The target is a carboxymuconolactone decarboxylase family protein from Deinococcus.

Target sequence: MTPRLPYTQLAPAVFQALVQLEKATHALGLDEGLTELVRIRASQLNGCGYCLDLHSTNALKQGLTPRQVMALGAWREAGDLFSRAERAVLRLTDAVTLLPQQGVPDDVLAEMRLYWTDTQIVQWTLAIITINAWNRMGVTAGLHPTA

Starting minibinder: SDDELVASLLDGPEFIVEVGPSIGYEHLHQYYKDQLERVEEKYANSPDQALLDRARAAFAEVEELAAQQ

Predicted complex (target, then binder):
Amino acid sequence: MTPRLPYTQLAPAVFQALVQLEKATHALGLDEGLTELVRIRASQLNGCGYCLDLHSTNALKQGLTPRQVMALGAWREAGDLFSRAERAVLRLTDAVTLLPQQGVPDDVLAEMRLYWTDTQIVQWTLAIITINAWNRMGVTAGLHPTA
Amino acid sequence: SDDELVASLLDGPEFIVEVGPSIGYEHLHQYYKDQLERVEEKYANSPDQALLDRARAAFAEVEELAAQQ
């Protein structure tokens, strides 16, 4: 299905800017499985079906369980399906994605600091920003899962 | 620019390996296919077809790498 805005054709430089952001994010060397959880969660919150489909498939390839993927939308109530360190990152993901609601409260950073260095928090923040950028372009352009 | 688009296409095989899983192989494949079409239109009547041949070879490699995934 042709997207309502075929932006990679209309404005290749726009696509290239997003690709460079993704490349910079990839170079950070963050845990691949947890990165996919971040991507899925942000995509759920932003309603990006294309990104949700892509990253759910990737998560399974990275060894995450179907239970983890299916329960991610309710991660706060999913018990030990996600580690404490992972839950801190998911909490940061919610705050950064839903920024106008509450900002990023101090206790979100305090929880991150229990498991992650300040450098890692900045790195996770970039990963969250990056998927949010893809989500926004994808929804605007009308991208949908294929086949 | 056109020069940047050609350079991007020539680097396509490296990019699709590096970030294909993160961006989506189908999305990148379509992007590079569209870029090759632009390059073919621009250089269709060029007396020197060497650059176009390199672009075609780069895209063929992108297609092969995408198909392996």

All structures and binding changes here are computer predictions, not laboratory measurements.

## Candidate 1

What happens when the binder takes on p.Ser22Pro/p.Tyr31Lys/p.Asp34Leu/p.Arg38Gln?

Result: It is predicted to bind worse than the starting design, which remains the reference for comparison. In the reference, binder Tyr31 lies against target Pro12, Phe15 and Gln16, Ser22 meets target Glu22, and Arg38 hydrogen-bonds to the target's Gln9 backbone. The candidate cannot be placed reliably, but losing the aromatic ring or putting proline in a helix could be costly.

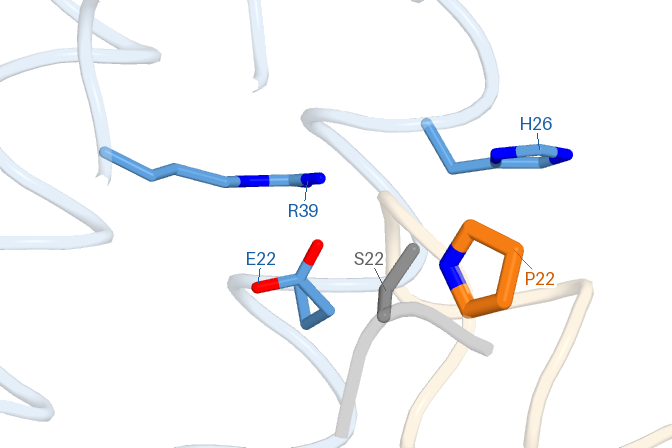
p.Ser22Pro, overlaid on the reference pose near target Glu22, His26 and Arg39, with the old side chain gray, the new one orange and target residues blue. Here and below, any dashes link polar atoms that lie close in one sampled model; the text follows the consensus of the predictions, so the two can differ.

## Candidate 2

How does p.Leu5Tyr/p.Gly24Asp fare?

Result: The model finds it less likely to bind, so the reference stays. Binder Leu5 has no stable target contact, while Gly24, in a loop, grazes target Tyr50 and Leu54. The new binding mode is uncertain; the loop may need glycine's small size or flexibility.

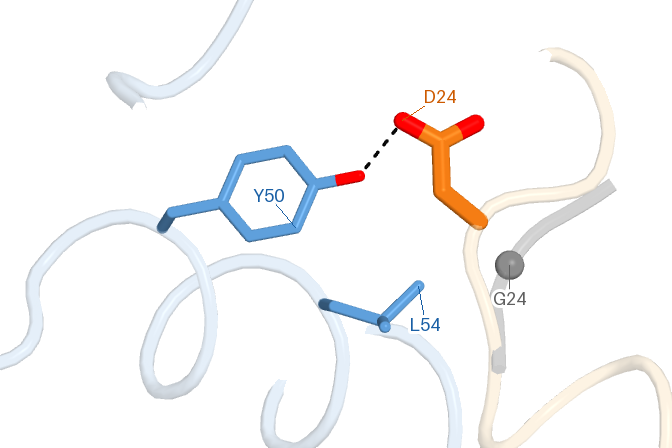
p.Gly24Asp beside target Tyr50 and Leu54.

## Candidate 3

What does p.Leu5Thr/p.Gln35Leu do?

Result: Predicted binding is essentially unchanged, and neither mutation is kept. Binder position 5 stays clear of the target. Leu35 rests against target Pro12, which glutamine only brushed, but this added nonpolar contact brings no evident net gain.

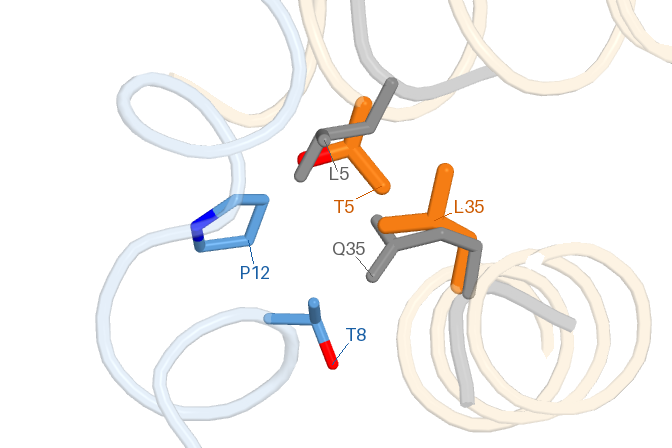
p.Gln35Leu and p.Leu5Thr with target Thr8 and Pro12.

## Candidate 4

What should we expect from p.Leu5Pro/p.Glu18Val/p.Ile23Val/p.Leu28Phe?

Result: The set is computed to be unfavorable and is dropped. In the reference, binder Glu18 forms a salt bridge with target Lys23, Ile23 nestles against target Val19, Glu22 and Trp134, and Leu28 meets target Phe15. Reshaping these nonpolar contacts or putting proline in the first helix might hurt, but no dependable pose emerges to show it.

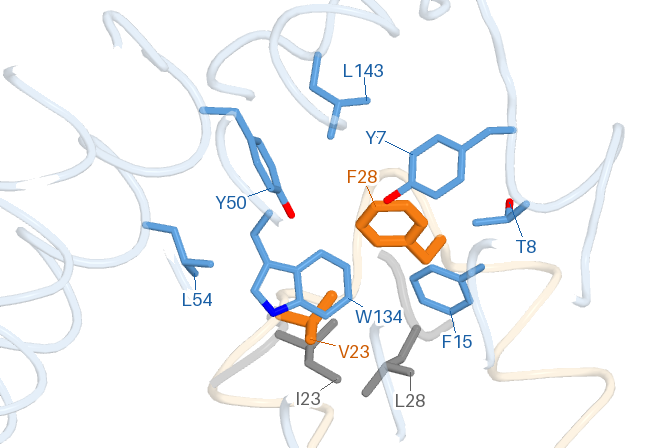
p.Ile23Val and p.Leu28Phe among target residues including Phe15, Tyr50 and Trp134.

## Candidate 5

Where does p.Asp34Arg/p.Gln35His take us?

Result: This pair is predicted to diminish binding, and the reference stands. The original side chains only skim the target, Asp34 at Thr8 and Gln9, and Gln35 at Pro12. With the candidate's placement uncertain, these light contacts do not explain the loss.

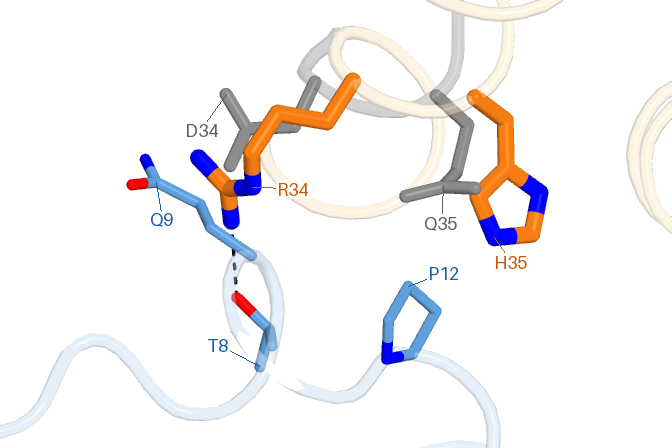
p.Asp34Arg and p.Gln35His near target Thr8, Gln9 and Pro12.

## Candidate 6

What about p.Phe15Ile in the binder's first helix?

Result: It is predicted to bind far better and becomes the reference. Isoleucine keeps phenylalanine's partners, target Val19 and Lys23. Nearby, binder Val19 now reaches target His26, while binder Glu18 loses its salt bridge to target Lys23. The smaller, branched side chain may let the helix seat more snugly, although the contacts hardly account for so large a gain.

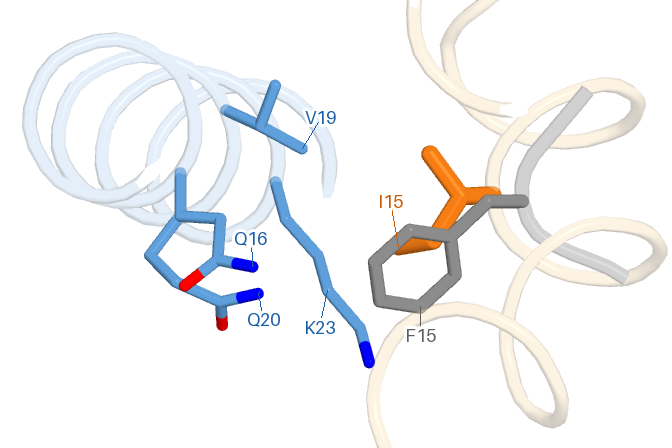
p.Phe15Ile facing target Gln16, Val19, Gln20 and Lys23.

## Candidate 7

How does the binder respond to p.Glu18Met/p.Ile23Val/p.Leu28Arg/p.Arg38Ser?

Result: It is much less likely to bind, by the model, so none of these is retained. In the reference, binder Ile23 and Leu28 both touch target Phe15, Glu18 lies along target Lys23 and His26, and Arg38 bonds to the target's Gln9 backbone. No trustworthy pose is found. Trimming Ile23 while placing a charge beside a nonpolar ring plausibly weakens the hydrophobic patch.

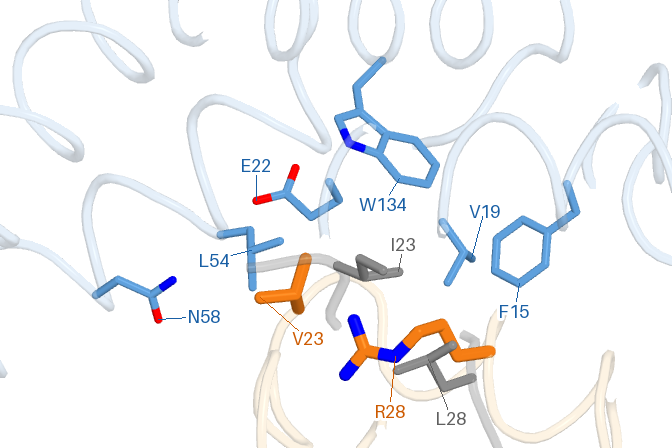
p.Ile23Val and p.Leu28Arg, overlaid on the reference pose near target residues including Phe15, Val19 and Trp134.

## Candidate 8

What follows from p.His27Leu/p.Tyr31Phe in the second helix?

Result: The pair is predicted to boost binding and joins the reference. Binder Leu27 keeps histidine's contacts with target Thr8 and Phe15 but leaves Tyr7. Phe31 gives up tyrosine's hydrogen bond to target Gln16, yet still covers Pro12, Phe15 and Gln16 and adds Thr8. Binder Ser22 gains a hydrogen bond to target Arg39, while Asp34 lets go of target Gln9. Less polar side chains seem to suit the surface around target Phe15, though neither mutation is tested alone.

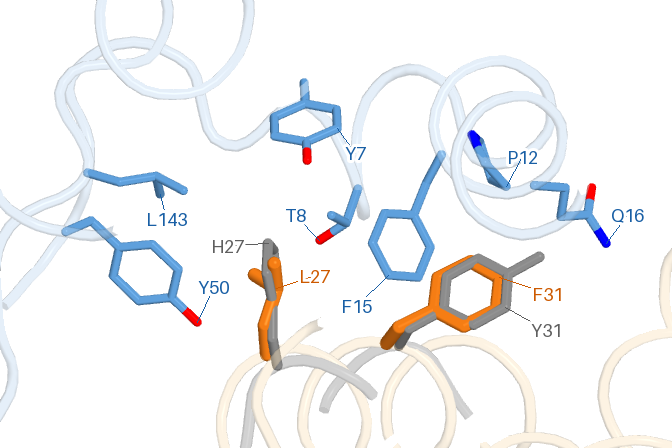
p.Tyr31Phe and p.His27Leu with target residues including Thr8, Pro12, Phe15 and Gln16.

## Candidate 9

Which way does p.Ser8Gly/p.Glu26Met/p.Leu27Asp/p.Gln35Glu move binding?

Result: The candidate is predicted to bind worse and is set aside. Binder Asp27 trades leucine's contacts with target Thr8 and Phe15 for a hydrogen bond to target Tyr50, and Met26 loses glutamate's hydrogen bond to target Thr146. Glu35 settles against target Pro12. Binder Glu14 and Glu18 gain salt bridges to target Lys23 as Ile15 and Val19 lose contact with it. The new polar links apparently fail to repay what is lost.

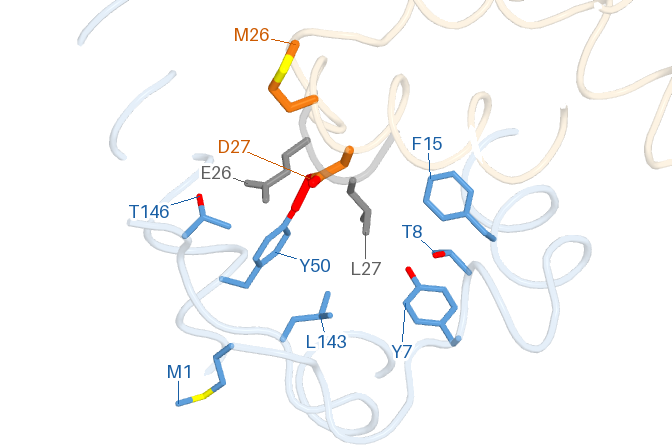
p.Leu27Asp and p.Glu26Met with target residues including Phe15, Tyr50 and Thr146.

## Candidate 10

What is the effect of p.Ser8Asn/p.Val19Gln/p.Phe31Thr/p.Gln35Val?

Result: It is computed to be highly unfavorable, leaving the reference in place. Binder Thr31 hydrogen-bonds to target Thr8 and still meets Phe15, but lacks the ring's reach to Pro12 and Gln16. Binder Gln19 retains target Lys23 but loses valine's contacts with Glu22 and His26. Asn8 gains contact with target Gln16, and Val35 makes no lasting contact. Lost nonpolar coverage on both helices is a likely cause.

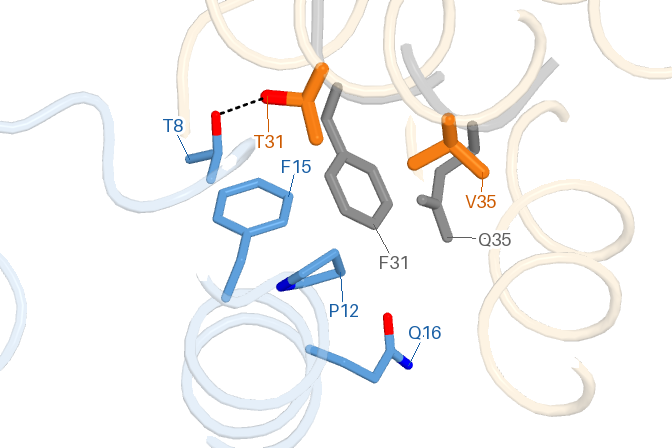
p.Phe31Thr and p.Gln35Val near target Thr8, Pro12, Phe15 and Gln16.

## Candidate 11

What comes of p.Leu9Val/p.Gln30Glu/p.Glu37Ala/p.Ala66Val?

Result: By the model, this binder is more likely to bind, and it becomes the reference. None of these positions holds a steady target contact before or after. Elsewhere, binder Asp34 regains target Gln9, and Ser22 loses its bond to target Arg39. The contacts leave the gain unexplained; an effect on the binder's own fold is possible.

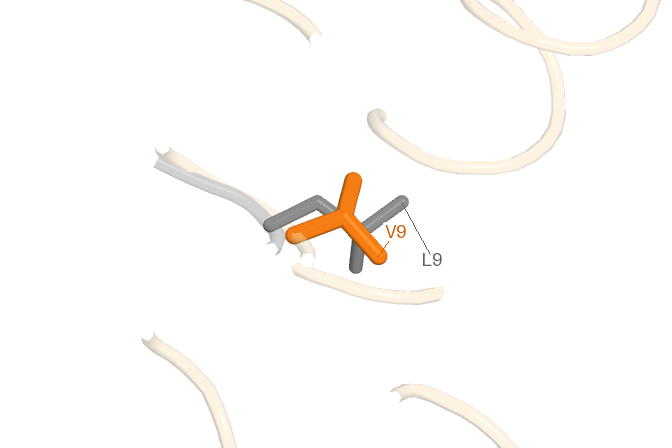
p.Leu9Val, with no target residue close enough to be drawn.

## Candidate 12

How does p.Glu18Leu/p.Pro21Gly/p.Leu28Ile/p.Gln35Lys compare?

Result: It is predicted to diminish binding and is not adopted. Binder Leu18 only grazes target Lys23 and His26, where glutamate lay firmly, and Ser22 loses a hydrogen bond to target Glu22. Gly21 keeps the backbone bond to target Asn58, Ile28 still meets target Phe15, and Lys35 remains marginal. Looser contact at position 18 or glycine's flexibility could be responsible.

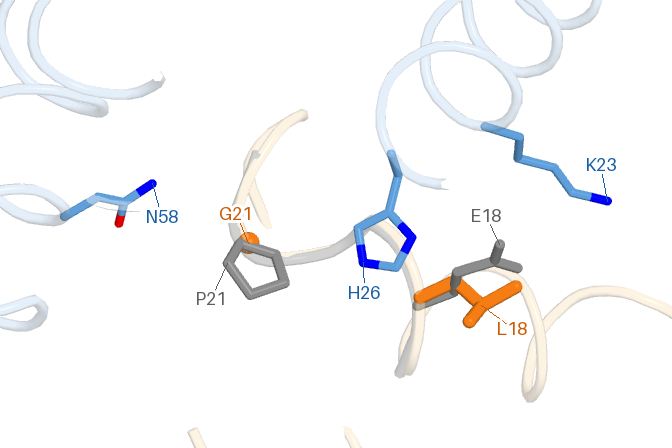
p.Glu18Leu and p.Pro21Gly beside target Lys23, His26 and Asn58.

## Candidate 13

What does p.Asp34Asn/p.Val66Leu bring?

Result: The change is computed to be about neutral, so the reference holds. Binder Asn34 lies against target Gln9 as aspartate did, suggesting that the charge is dispensable, and position 66 remains off the interface. Other contacts reshuffle, with binder Ser22 switching its hydrogen bond from target Glu22 to Arg39.

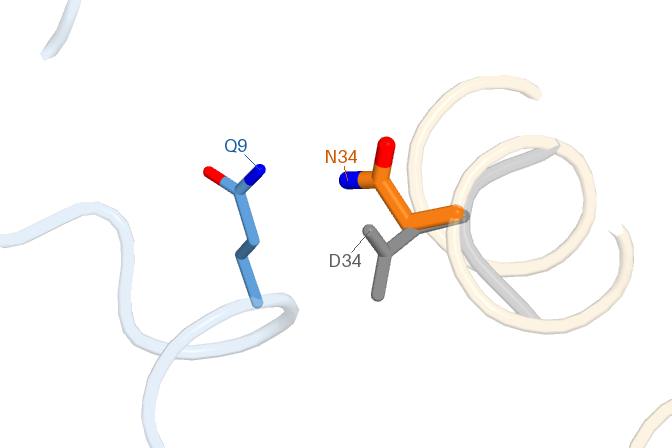
p.Asp34Asn next to target Gln9.

## Candidate 14

What happens with p.Pro21Thr/p.Leu28Asp?

Result: Much worse binding is predicted, and the pair is discarded. Binder Thr21 preserves the backbone bond to target Asn58, but Asp28 scarcely reaches target Phe15, which leucine lay against. Binder Ile15 also loses target Lys23, and Ile23 loses target Glu22. A short, charged side chain probably suits the aromatic surface poorly, though losing proline's rigidity may contribute.

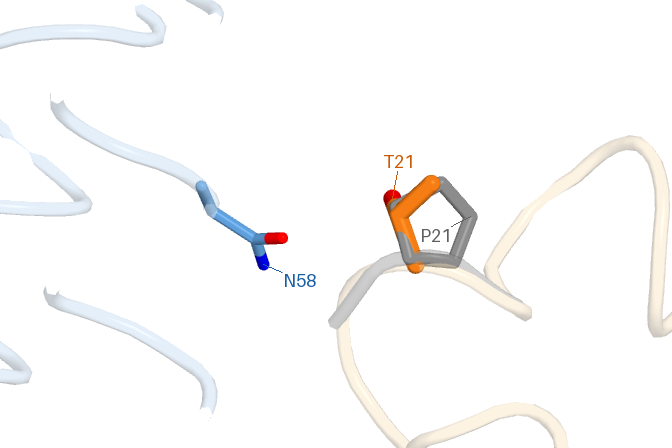
p.Pro21Thr beside target Asn58.

## Candidate 15

And what of p.Glu18Phe/p.Leu28Asp?

Result: The model rates it far less likely to bind, and the reference is unchanged. Binder Glu18's contacts with target Lys23 and His26, and Leu28's with target Phe15, cannot be followed because the new pose is unreliable. Aspartate at 28 again accompanies a large loss, which casts suspicion on it without isolating it.

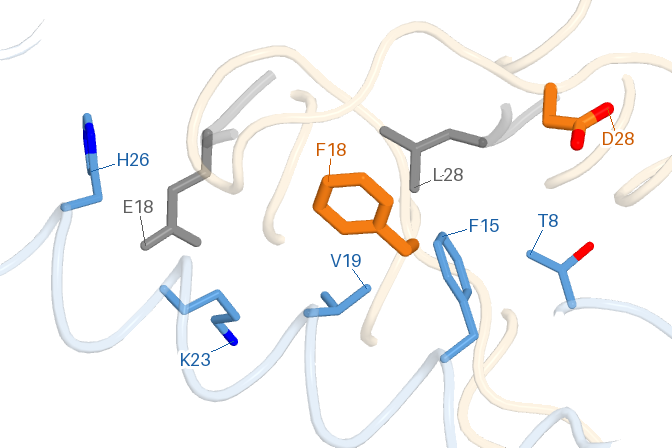
p.Glu18Phe and p.Leu28Asp, overlaid on the reference pose near target residues including Phe15, Lys23 and His26.

## Candidate 16

What does p.Gly24Trp do in the binder's loop?

Result: It is predicted to diminish binding sharply and is left out. Tryptophan presses against target Tyr50 and Leu54, which glycine only skimmed, but binder Ile23 loses its backbone hydrogen bond to Tyr50. Since the candidate carrying aspartate here also fares worse, the loop may need glycine's backbone freedom or lack room for a side chain.

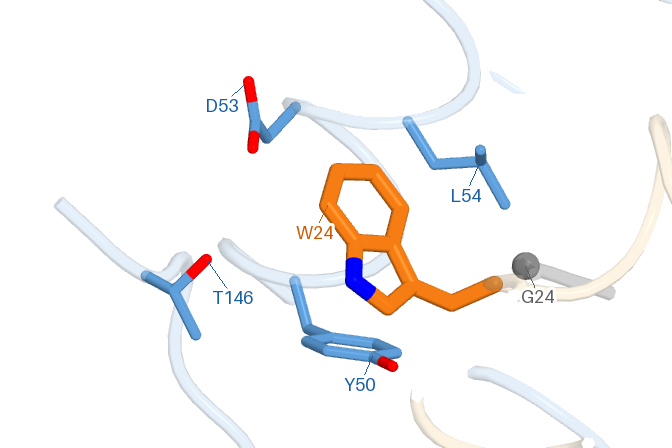
p.Gly24Trp with target Tyr50, Asp53, Leu54 and Thr146.

## What the target wants

The best design is candidate 11, carrying p.Leu9Val/p.Phe15Ile/p.His27Leu/p.Gln30Glu/p.Tyr31Phe/p.Glu37Ala/p.Ala66Val. It is predicted to bind far better than the start, with a confidently modelled interface.

Final sequence: SDDELVASVLDGPEIIVEVGPSIGYELLHEFYKDQLARVEEKYANSPDQALLDRARAAFAEVEELVAQQ

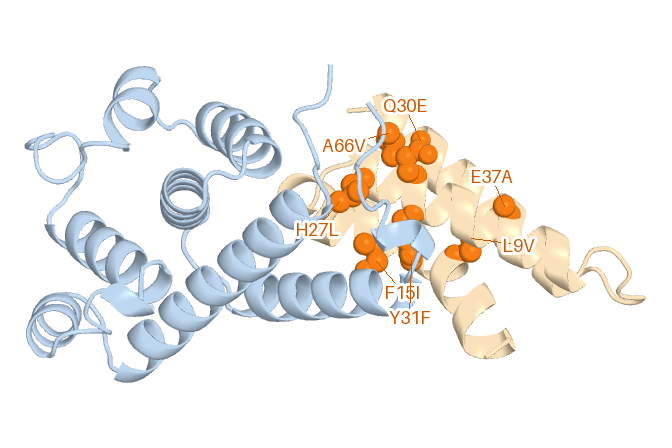
The final complex, with the target pale blue, the binder pale orange and side chains that differ from the start as orange spheres.

The predictions favor nonpolar side chains around target Phe15, supplied by binder Ile23, Leu27, Leu28 and Phe31. Ile23 also reaches target Val19 and Trp134, while the ring of Phe31 spans target Thr8, Pro12 and Gln16. On the first helix, they favor compact, branched residues: Ile15 against target Val19 and Lys23, and binder Val19 against target Glu22, Lys23 and His26. Of the retained mutations, only p.Phe15Ile shows its benefit alone.

Binder Pro21, Ile23 and Gly24 are worth keeping around the turn, where the backbone bonds to target Asn58 and Tyr50. Polar binder residues complete the modelled interface: Glu18 along target Lys23 and His26, Ser22 at target Glu22, Glu26 at target Thr146, and Asp34 and Arg38 at target Gln9.

The predictions argue against bulk at binder position 24 and, from combined mutations only, against charged or small polar residues at 27, 28 and 31. They give little reason to trade nonpolar coverage for an extra hydrogen bond or salt bridge.